# Tuning a minibinder against Paracoccus 4a-hydroxytetrahydrobiopterin dehydratase

Target, 4a-hydroxytetrahydrobiopterin dehydratase from Paracoccus: MTTPDQPGGLLSEAQVQARLDGLDGWGPSADGKAIARRFNVKGYARAVELANLAAWLGNQLNHHADIRFGWGYCEVSFTSHDAGGLTERDLDGARRLNRVLAEAGTRDA

Starting binder, 87 residues: GKYELAELDKYPNGESLVVIYDENGNFVMLAIRNKKGEFSIRAEIKEEYIKKFAKKLGMSLKEARKLYESSFDEFYKKFPDRLKSLQ

Co-folded model of the target and the binder:
Amino acid sequence: MTTPDQPGGLLSEAQVQARLDGLDGWGPSADGKAIARRFNVKGYARAVELANLAAWLGNQLNHHADIRFGWGYCEVSFTSHDAGGLTERDLDGARRLNRVLAEAGTRDA
Amino acid sequence: GKYELAELDKYPNGESLVVIYDENGNFVMLAIRNKKGEFSIRAEIKEEYIKKFAKKLGMSLKEARKLYESSFDEFYKKFPDRLKSLQ
Repeated sequence: MTTPDQPGGLLSEAQVQARLDGLDGWGPSADGKAIARRFNVKGYARAVELANLAAWLGNQLNHHADIRFGWGYCEVSFTSHDAGGLTERDLDGARRLNRVLAEAGTRDA
Repeated sequence: GKYELAELDKYPNGESLVVIYDENGNFVMLAIRNKKGEFSIRAEIKEEYIKKFAKKLGMSLKEARKLYESSFDEFYKKFPDRLKSLQ
């Protein structure tokens, strides 16, 4: 019984949770205004490559993440600054990143 | 691949601006390194970072922004198999 959108595209907490239920590895920030996923990877080179991939994806979507990385990890975070919280674009970014990584994994076979 | 880092500048808050290159010397990304050694790329890059990048490379702000924005696309055009290395 929730509407899909709010004025300005802002998603309600219930709408965000519904989308997150099918979105492996992503969770809300403490203030509920962002979603993030922390990837554990091997070494520094893999963290750099994942950060670059996430930034590349942001260019393709015209919607960029905040990315933090170091040895063994990369954390990608989406929010819609203009809306003051989460919009469908943030969830779409996360969904697409998961899809790209799943496809890359299947290609390694 | 291996990656190399070069520090371009430091800010008063202890953060530094770094460029990451691939093993062939190609530009890969521009990032901020915090005091704890963690790197970040911001969704909305600050103009001061692009200005430092432009100054270091001896190019206009417009050219530096275009290089920064295009580097992610160029990386995956050159290295399509790099997606296989992400597990």

The site has two parts. The binder's fourth strand pairs with the target strand carrying Ile67, Arg68 and Phe69, while its second helix lies along the target helix bearing Glu49, Asn52, Leu53 and Trp56. Structures and binding verdicts alike come from computer predictions, with nothing measured.

Each candidate is built on and compared with the parent, meaning the best design so far.

## 1. I41L and F75V

Binder Ile41, in strand 4, makes backbone hydrogen bonds with target Ile67 and packs against Ile67 and Phe69. Binder Phe75, in helix 2, rests on target Asn52. Applied together, these replacements yield a far looser predicted binder.

No reliable pose emerges, so there are no new contacts to read. Leucine favors strands less than isoleucine, and valine is a small, poor helix former, so either could be responsible.

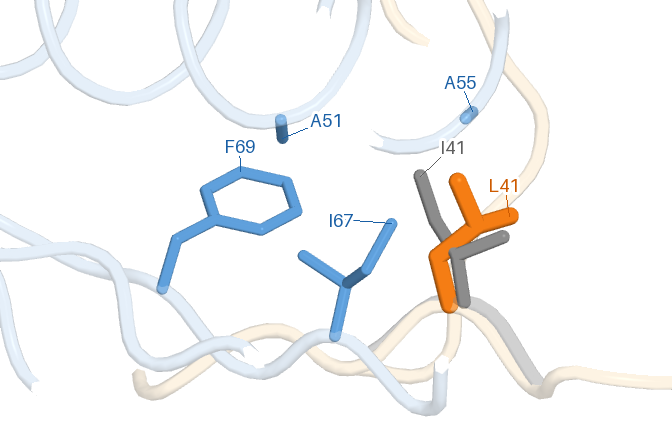
I41L near target Ala51, Ala55, Ile67 and Phe69, with the old side chain gray, the new one orange and target residues blue. Dashes in these pictures mark polar contacts in a single prediction; the text follows the consensus of the predictions, so the two can differ.

## 2. I20N and E38Q

Binder Ile20, in strand 2, packs against target Phe69. Binder Glu38, in strand 4, forms a salt bridge with target Arg68 and a hydrogen bond with Tyr73. The predicted call is reduced binding.

Asn20 hydrogen-bonds to target Tyr44, and binder Ala31 now meets Phe69, but Gln38 only grazes Phe69 and Tyr73. The gains apparently fail to repay the lost hydrophobic packing and charge pairing.

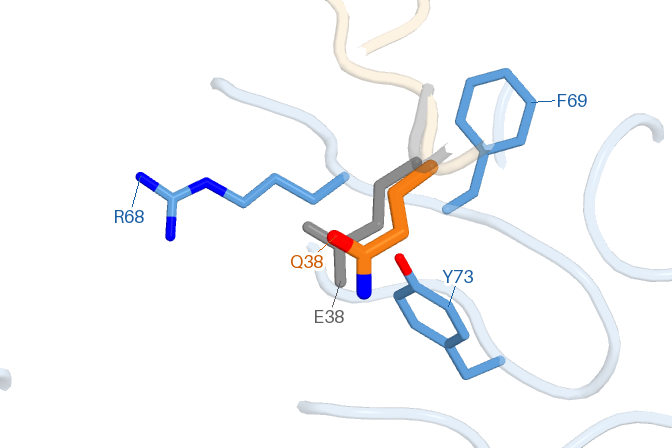
E38Q beside target Arg68, Phe69 and Tyr73.

## 3. F39W and K84E

Binder Phe39, in strand 4, packs against target Tyr44 and Phe69 and pairs with Phe69's backbone. Binder Lys84, in helix 2, touches target Asp108. Given these replacements, predicted binding drops.

Trp39 keeps Phe69 but leaves Tyr44, and Glu84 just brushes target Ala104. The binder also loses Tyr3's hydrogen bond, Ile20's packing and Glu38's salt bridge, suggesting that the bulkier ring may displace the sheet.

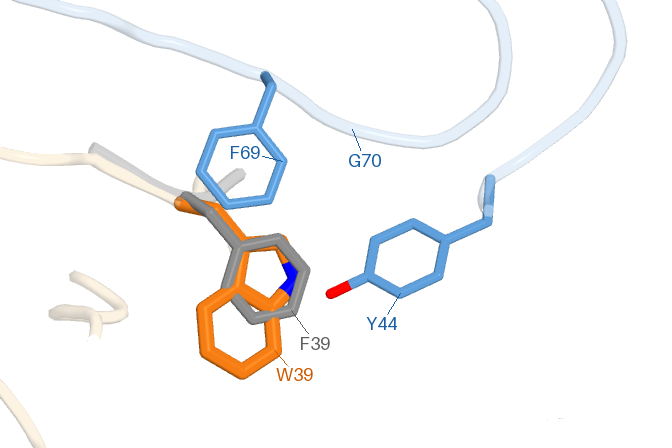
F39W with target Tyr44, Phe69 and Gly70.

## 4. Y3L and I20M

Binder Tyr3, in strand 1, lies on target Ala45 and Val48 and hydrogen-bonds to Glu49, while binder Ile20 touches target Phe69. Carrying both replacements, the binder is expected to attach less firmly.

Met20 retains Phe69. Leu3 packs against target Tyr44 and Val48 but has no hydroxyl for Glu49, a plausible cost. Binder Met29 and Leu86 also lose their packing on target Val48 and Leu50, respectively.

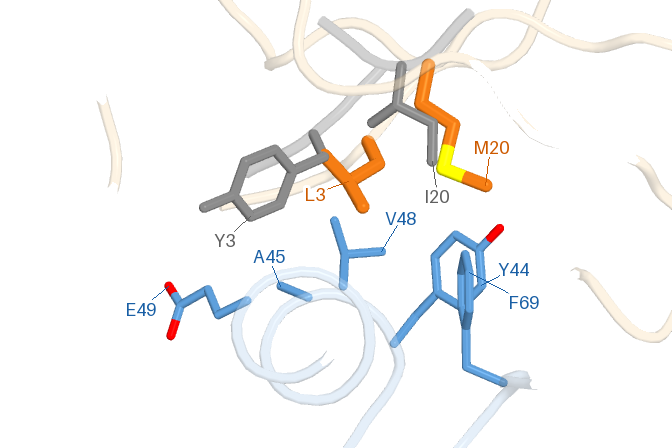
Y3L and I20M around target Tyr44, Ala45, Val48, Glu49 and Phe69.

## 5. L5G and R82K

Binder Leu5, in strand 1, hardly reaches target Tyr44. Binder Arg82, in helix 2, packs and forms a salt bridge with target Glu49. The pair yields a tighter predicted binder and becomes the parent.

Lys82 preserves the positive charge and the bridge, Gly5 has no stable contact, and binder Phe72 slips off target Asn52. These contacts don't explain the gain.

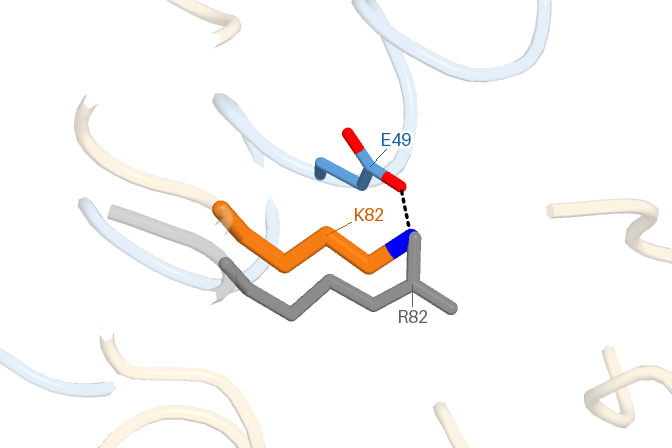
R82K opposite target Glu49.

## 6. E44D and K84E

Binder Glu44, in the loop after strand 4, leans on target His81, while binder Lys84 now only skims target Ala104. Here the prediction is weaker binding.

The shorter Asp44 sits near target Asp66, where like charges may repel. Glu84 gains a salt bridge with target Arg107, and binder Phe72 regains Asn52, without rescuing the candidate. K84E has now appeared in two weaker designs, though never alone.

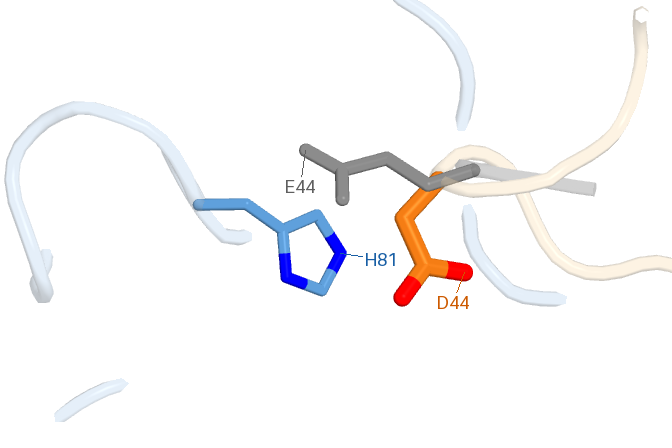
E44D next to target His81.

## 7. V28I and L83F

Binder Val28, in strand 3, lightly touches target Val48 and Asn52. Binder Leu83, in helix 2, packs against target Leu53 and Val100. Modelled binding stays about level, so the parent stands.

Ile28 remains peripheral, and Phe83 keeps Leu53 without Val100. The extra hydrophobic bulk seems to find nothing useful to fill.

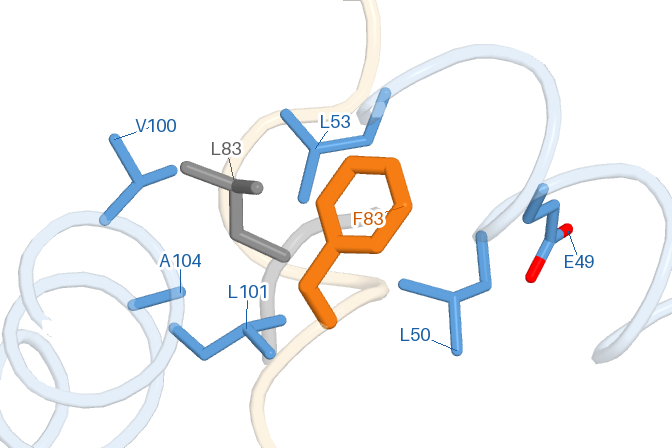
L83F among target Glu49, Leu50, Leu53, Val100, Leu101 and Ala104.

## 8. F72A and Q87E

Binder Phe72, in helix 2, covers target Ala55, Trp56 and Asn59. The binder's terminal Gln87 grazes target Gly105. This candidate is predicted to attach about as firmly as the parent, which stays.

Ala72 touches only Trp56, and Glu87 has no lasting partner. The ring may matter less than its footprint suggests, perhaps because helix-friendly alanine offsets the lost packing.

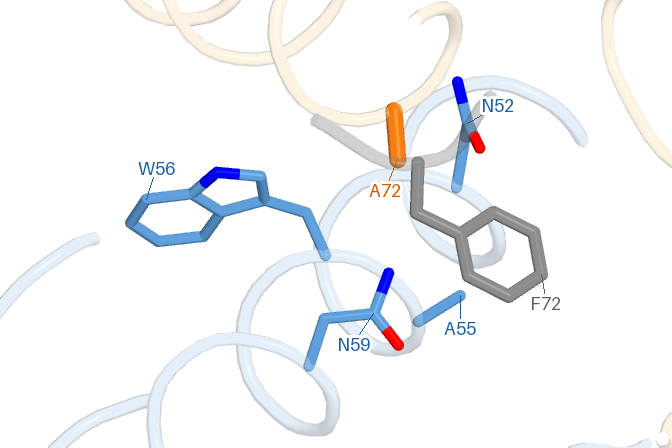
F72A facing target Asn52, Ala55, Trp56 and Asn59.

## 9. Y3F and I41E

Binder Tyr3 packs against target Ala45, Val48 and Glu49, hydrogen-bonding to the last. Binder Ile41 sits on target Ile67 and Phe69. These replacements give a much looser predicted binder.

The complex has no dependable pose. Burying a glutamate against hydrophobic side chains is the likelier problem, although losing the tyrosine hydroxyl may contribute.

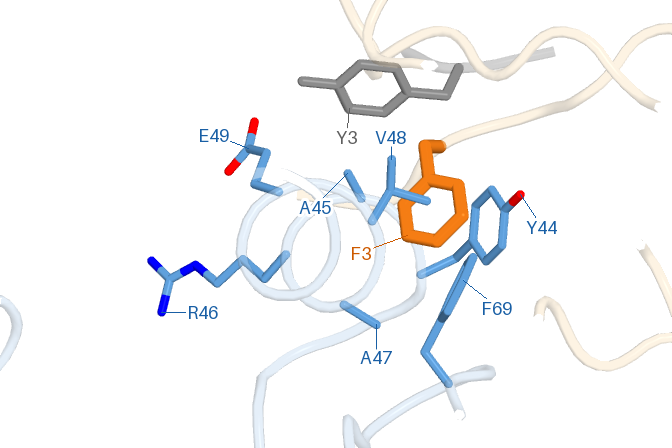
Y3F overlaid on the parent's pose, with target Tyr44, Ala45, Arg46, Ala47, Val48, Glu49 and Phe69.

## 10. F39P and F72R

Binder Phe39 touches target Tyr44 and pairs with Phe69, while binder Phe72 covers target Ala55, Trp56 and Asn59. The computed verdict is sharply reduced binding.

No convincing pose is found. Proline lacks a backbone NH and would probably disrupt the strand pairing, though arginine at 72 could also be unwelcome on that largely nonpolar patch.

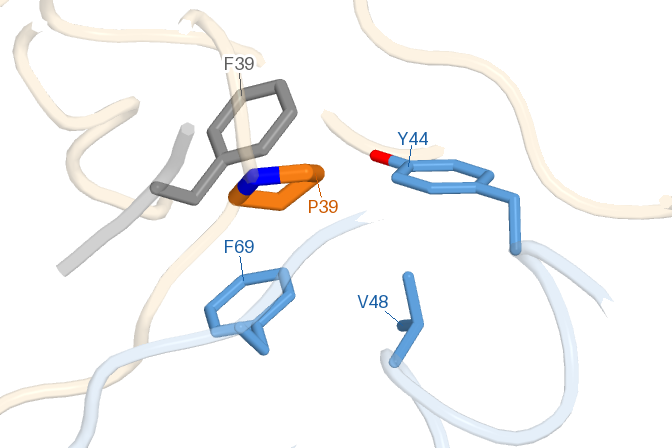
F39P overlaid on the parent's pose, with target Tyr44, Val48 and Phe69.

## 11. I41V and K46L

Binder Ile41 pairs with target Ile67 and packs against Ile67 and Phe69. Binder Lys46, in helix 1, has no consistent target contact. Predicted binding rises, and this candidate becomes the parent.

Val41 keeps the backbone pairing while shedding the packing. Leu46 reaches target His64, and binder Val28 and Phe72 settle on target Asn52. Valine suits a strand and leucine adds nonpolar contact, but their contributions can't be separated.

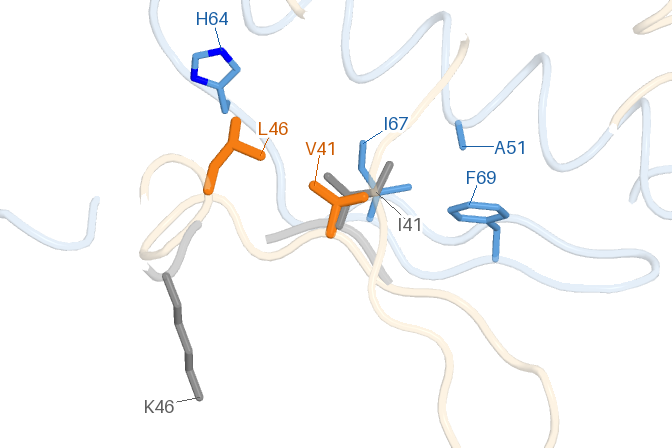
I41V and K46L with target Ala51, His64, Ile67 and Phe69.

## 12. F75L and Q87N

Binder Phe75 now rests on target Glu49, and binder Gln87 brushes target Ala104 and Gly105. With these replacements, expected attachment is about equally firm, and the parent is kept.

Leu75 contacts target Asn52, Leu53 and Trp56, while binder Phe72 loses Asn52, so packing may simply be redistributed. Asn87 only skims target Gln60.

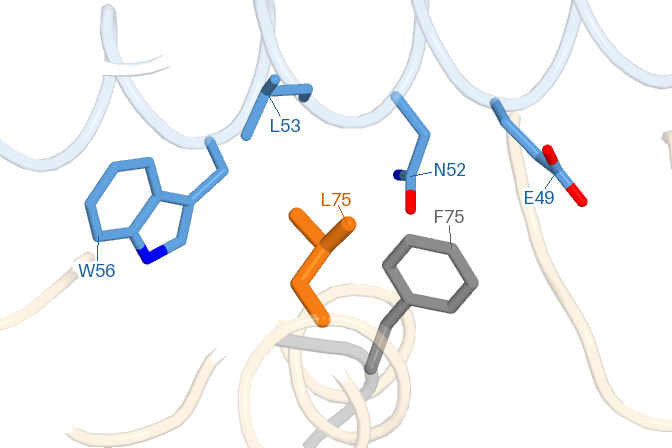
F75L alongside target Glu49, Asn52, Leu53 and Trp56.

## 13. Y76L and F79L

In the binder's helix 2, Tyr76 packs against target Trp56 and Phe79 has no regular target contact. The replacements yield a binder predicted to roughly match the parent, which remains.

Leu76 holds Trp56, and Leu79 picks up target Leu53. Aliphatic side chains appear to serve this patch about as well as aromatic ones.

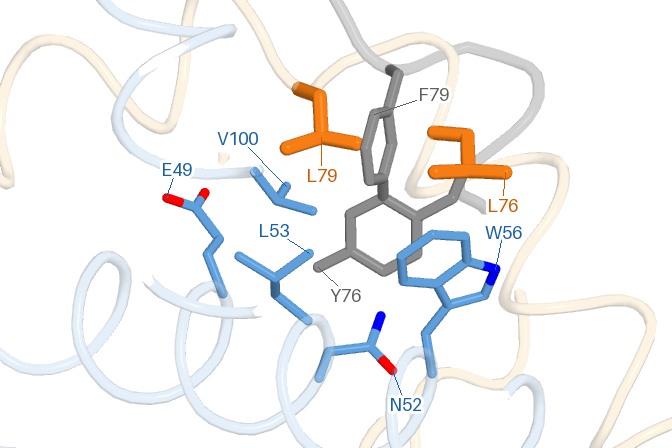
Y76L and F79L against target Glu49, Asn52, Leu53, Trp56 and Val100.

## 14. V41I and E44P

Binder Val41 pairs with the backbone of target Ile67, and binder Glu44 touches target His81. The predicted call is a large loss of binding.

Ile41 restores packing on Ile67 and Phe69, but Pro44 leaves His81. Binder Met29 gains target Val48 as Val28 loses Asn52. Since earlier parents accommodate Ile41, suspicion falls mainly on proline constraining the loop.

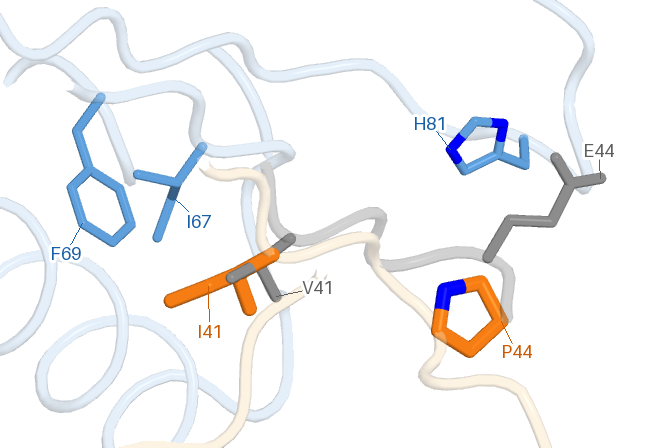
V41I and E44P near target Ile67, Phe69 and His81.

## 15. S40H and L83V

Binder Ser40, in strand 4, grazes target Ile67 and Arg68, while binder Leu83 now packs against target Ala104. Computed binding holds roughly steady, leaving the parent in place.

His40 lies against Arg68, and Val83 loses regular contact. The gain and loss may cancel, or both may be minor.

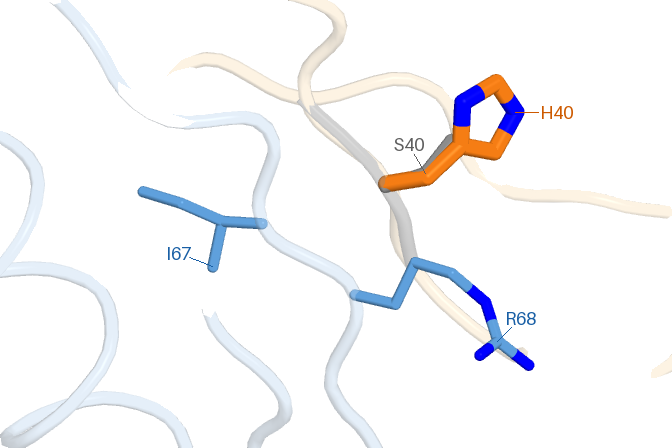
S40H beside target Ile67 and Arg68.

## 16. F39M and D73T

Binder Phe39 packs against target Tyr44 and Phe69. Binder Asp73, in helix 2, now scarcely touches target Trp56. Carrying these replacements, the binder is predicted to attach more firmly and becomes the parent.

Met39 keeps the backbone pairing and packing with Phe69, binder Val41 gains packing on target Ile67, and Thr73 stays marginal. Like Trp39, Met39 gives up Tyr44, so that contact looks dispensable. Methionine's flexibility may help the strands seat, though removing the charge at 73 could also matter.

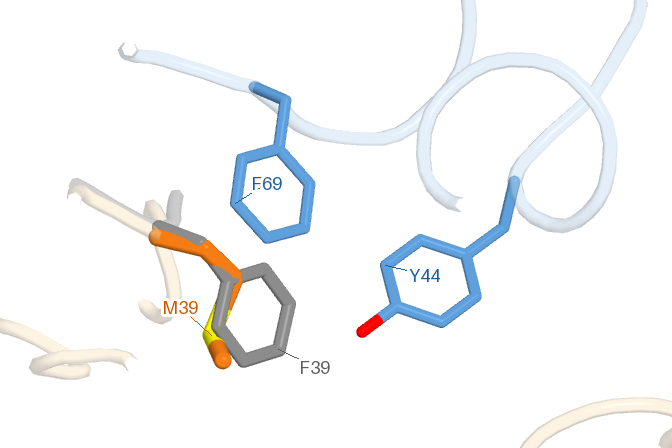
F39M with target Tyr44 and Phe69.

## 17. Y76F and L83R

Binder Tyr76 packs against target Leu53 and Trp56, and binder Leu83 against target Ala104. Together, the replacements yield a looser predicted binder.

Phe76 keeps both partners, but Arg83 only brushes Trp56. Binder Leu86 gains target Trp56 and Val100, while binder Tyr68 loses target Asn59. Given that phenylalanine and valine appear tolerated at 83, placing a charge near this hydrophobic patch is the likelier cause.

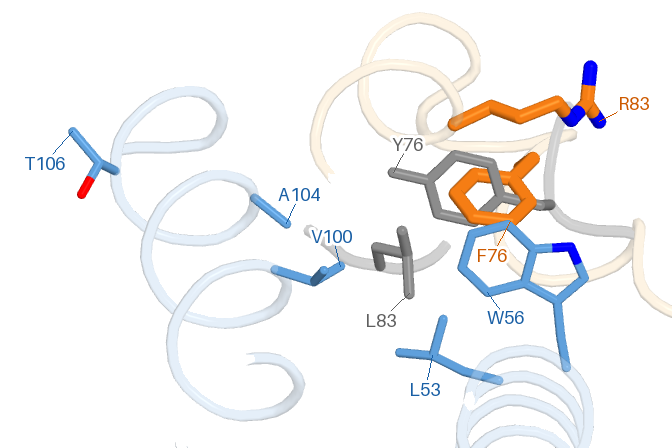
Y76F and L83R around target Leu53, Trp56, Val100, Ala104 and Thr106.

## What this target wants

Candidate 16 is the best overall, carrying L5G, F39M, I41V, K46L, D73T and R82K. It has a confidently modelled interface and far better predicted binding than the start.

Final binder: GKYEGAELDKYPNGESLVVIYDENGNFVMLAIRNKKGEMSVRAEILEEYIKKFAKKLGMSLKEARKLYESSFTEFYKKFPDKLKSLQ

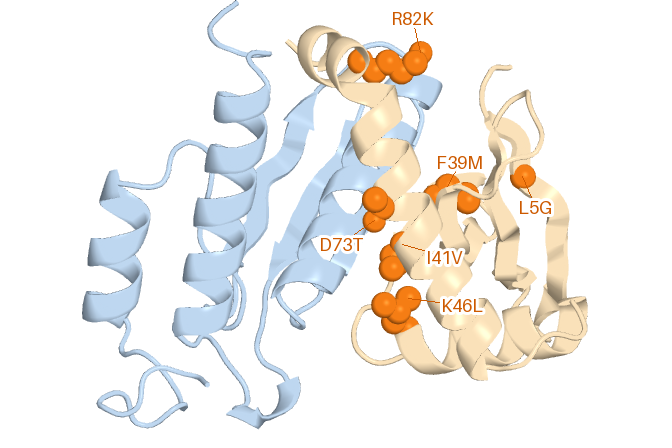
The final complex, with the target pale blue, the binder pale orange and side chains differing from the start shown as orange spheres.

Every replacement comes paired with another, so individual preferences are inferences. Above all, the predictions favor intact backbone pairing of binder positions 39 and 41 with target Phe69 and Ile67. The best combination has flexible methionine at 39 and small, β-branched valine at 41, with nonpolar binder residues 20, 29 and 31 also covering Phe69.

In the following loop and helix, they favor binder Glu44 against target His81 and leucine at 46 against His64. Near target Glu49, they favor binder Tyr3 with its hydroxyl and a positive residue at 82. The binder's second helix appears more forgiving, accepting alanine at 72, leucine at 75, 76 and 79, and several hydrophobic side chains at 83.

On the binder, the predictions argue against proline at 39 or 44, leucine or glutamate at 41, tryptophan at 39, arginine at 83, and a short acidic side chain at 44 close to target Asp66.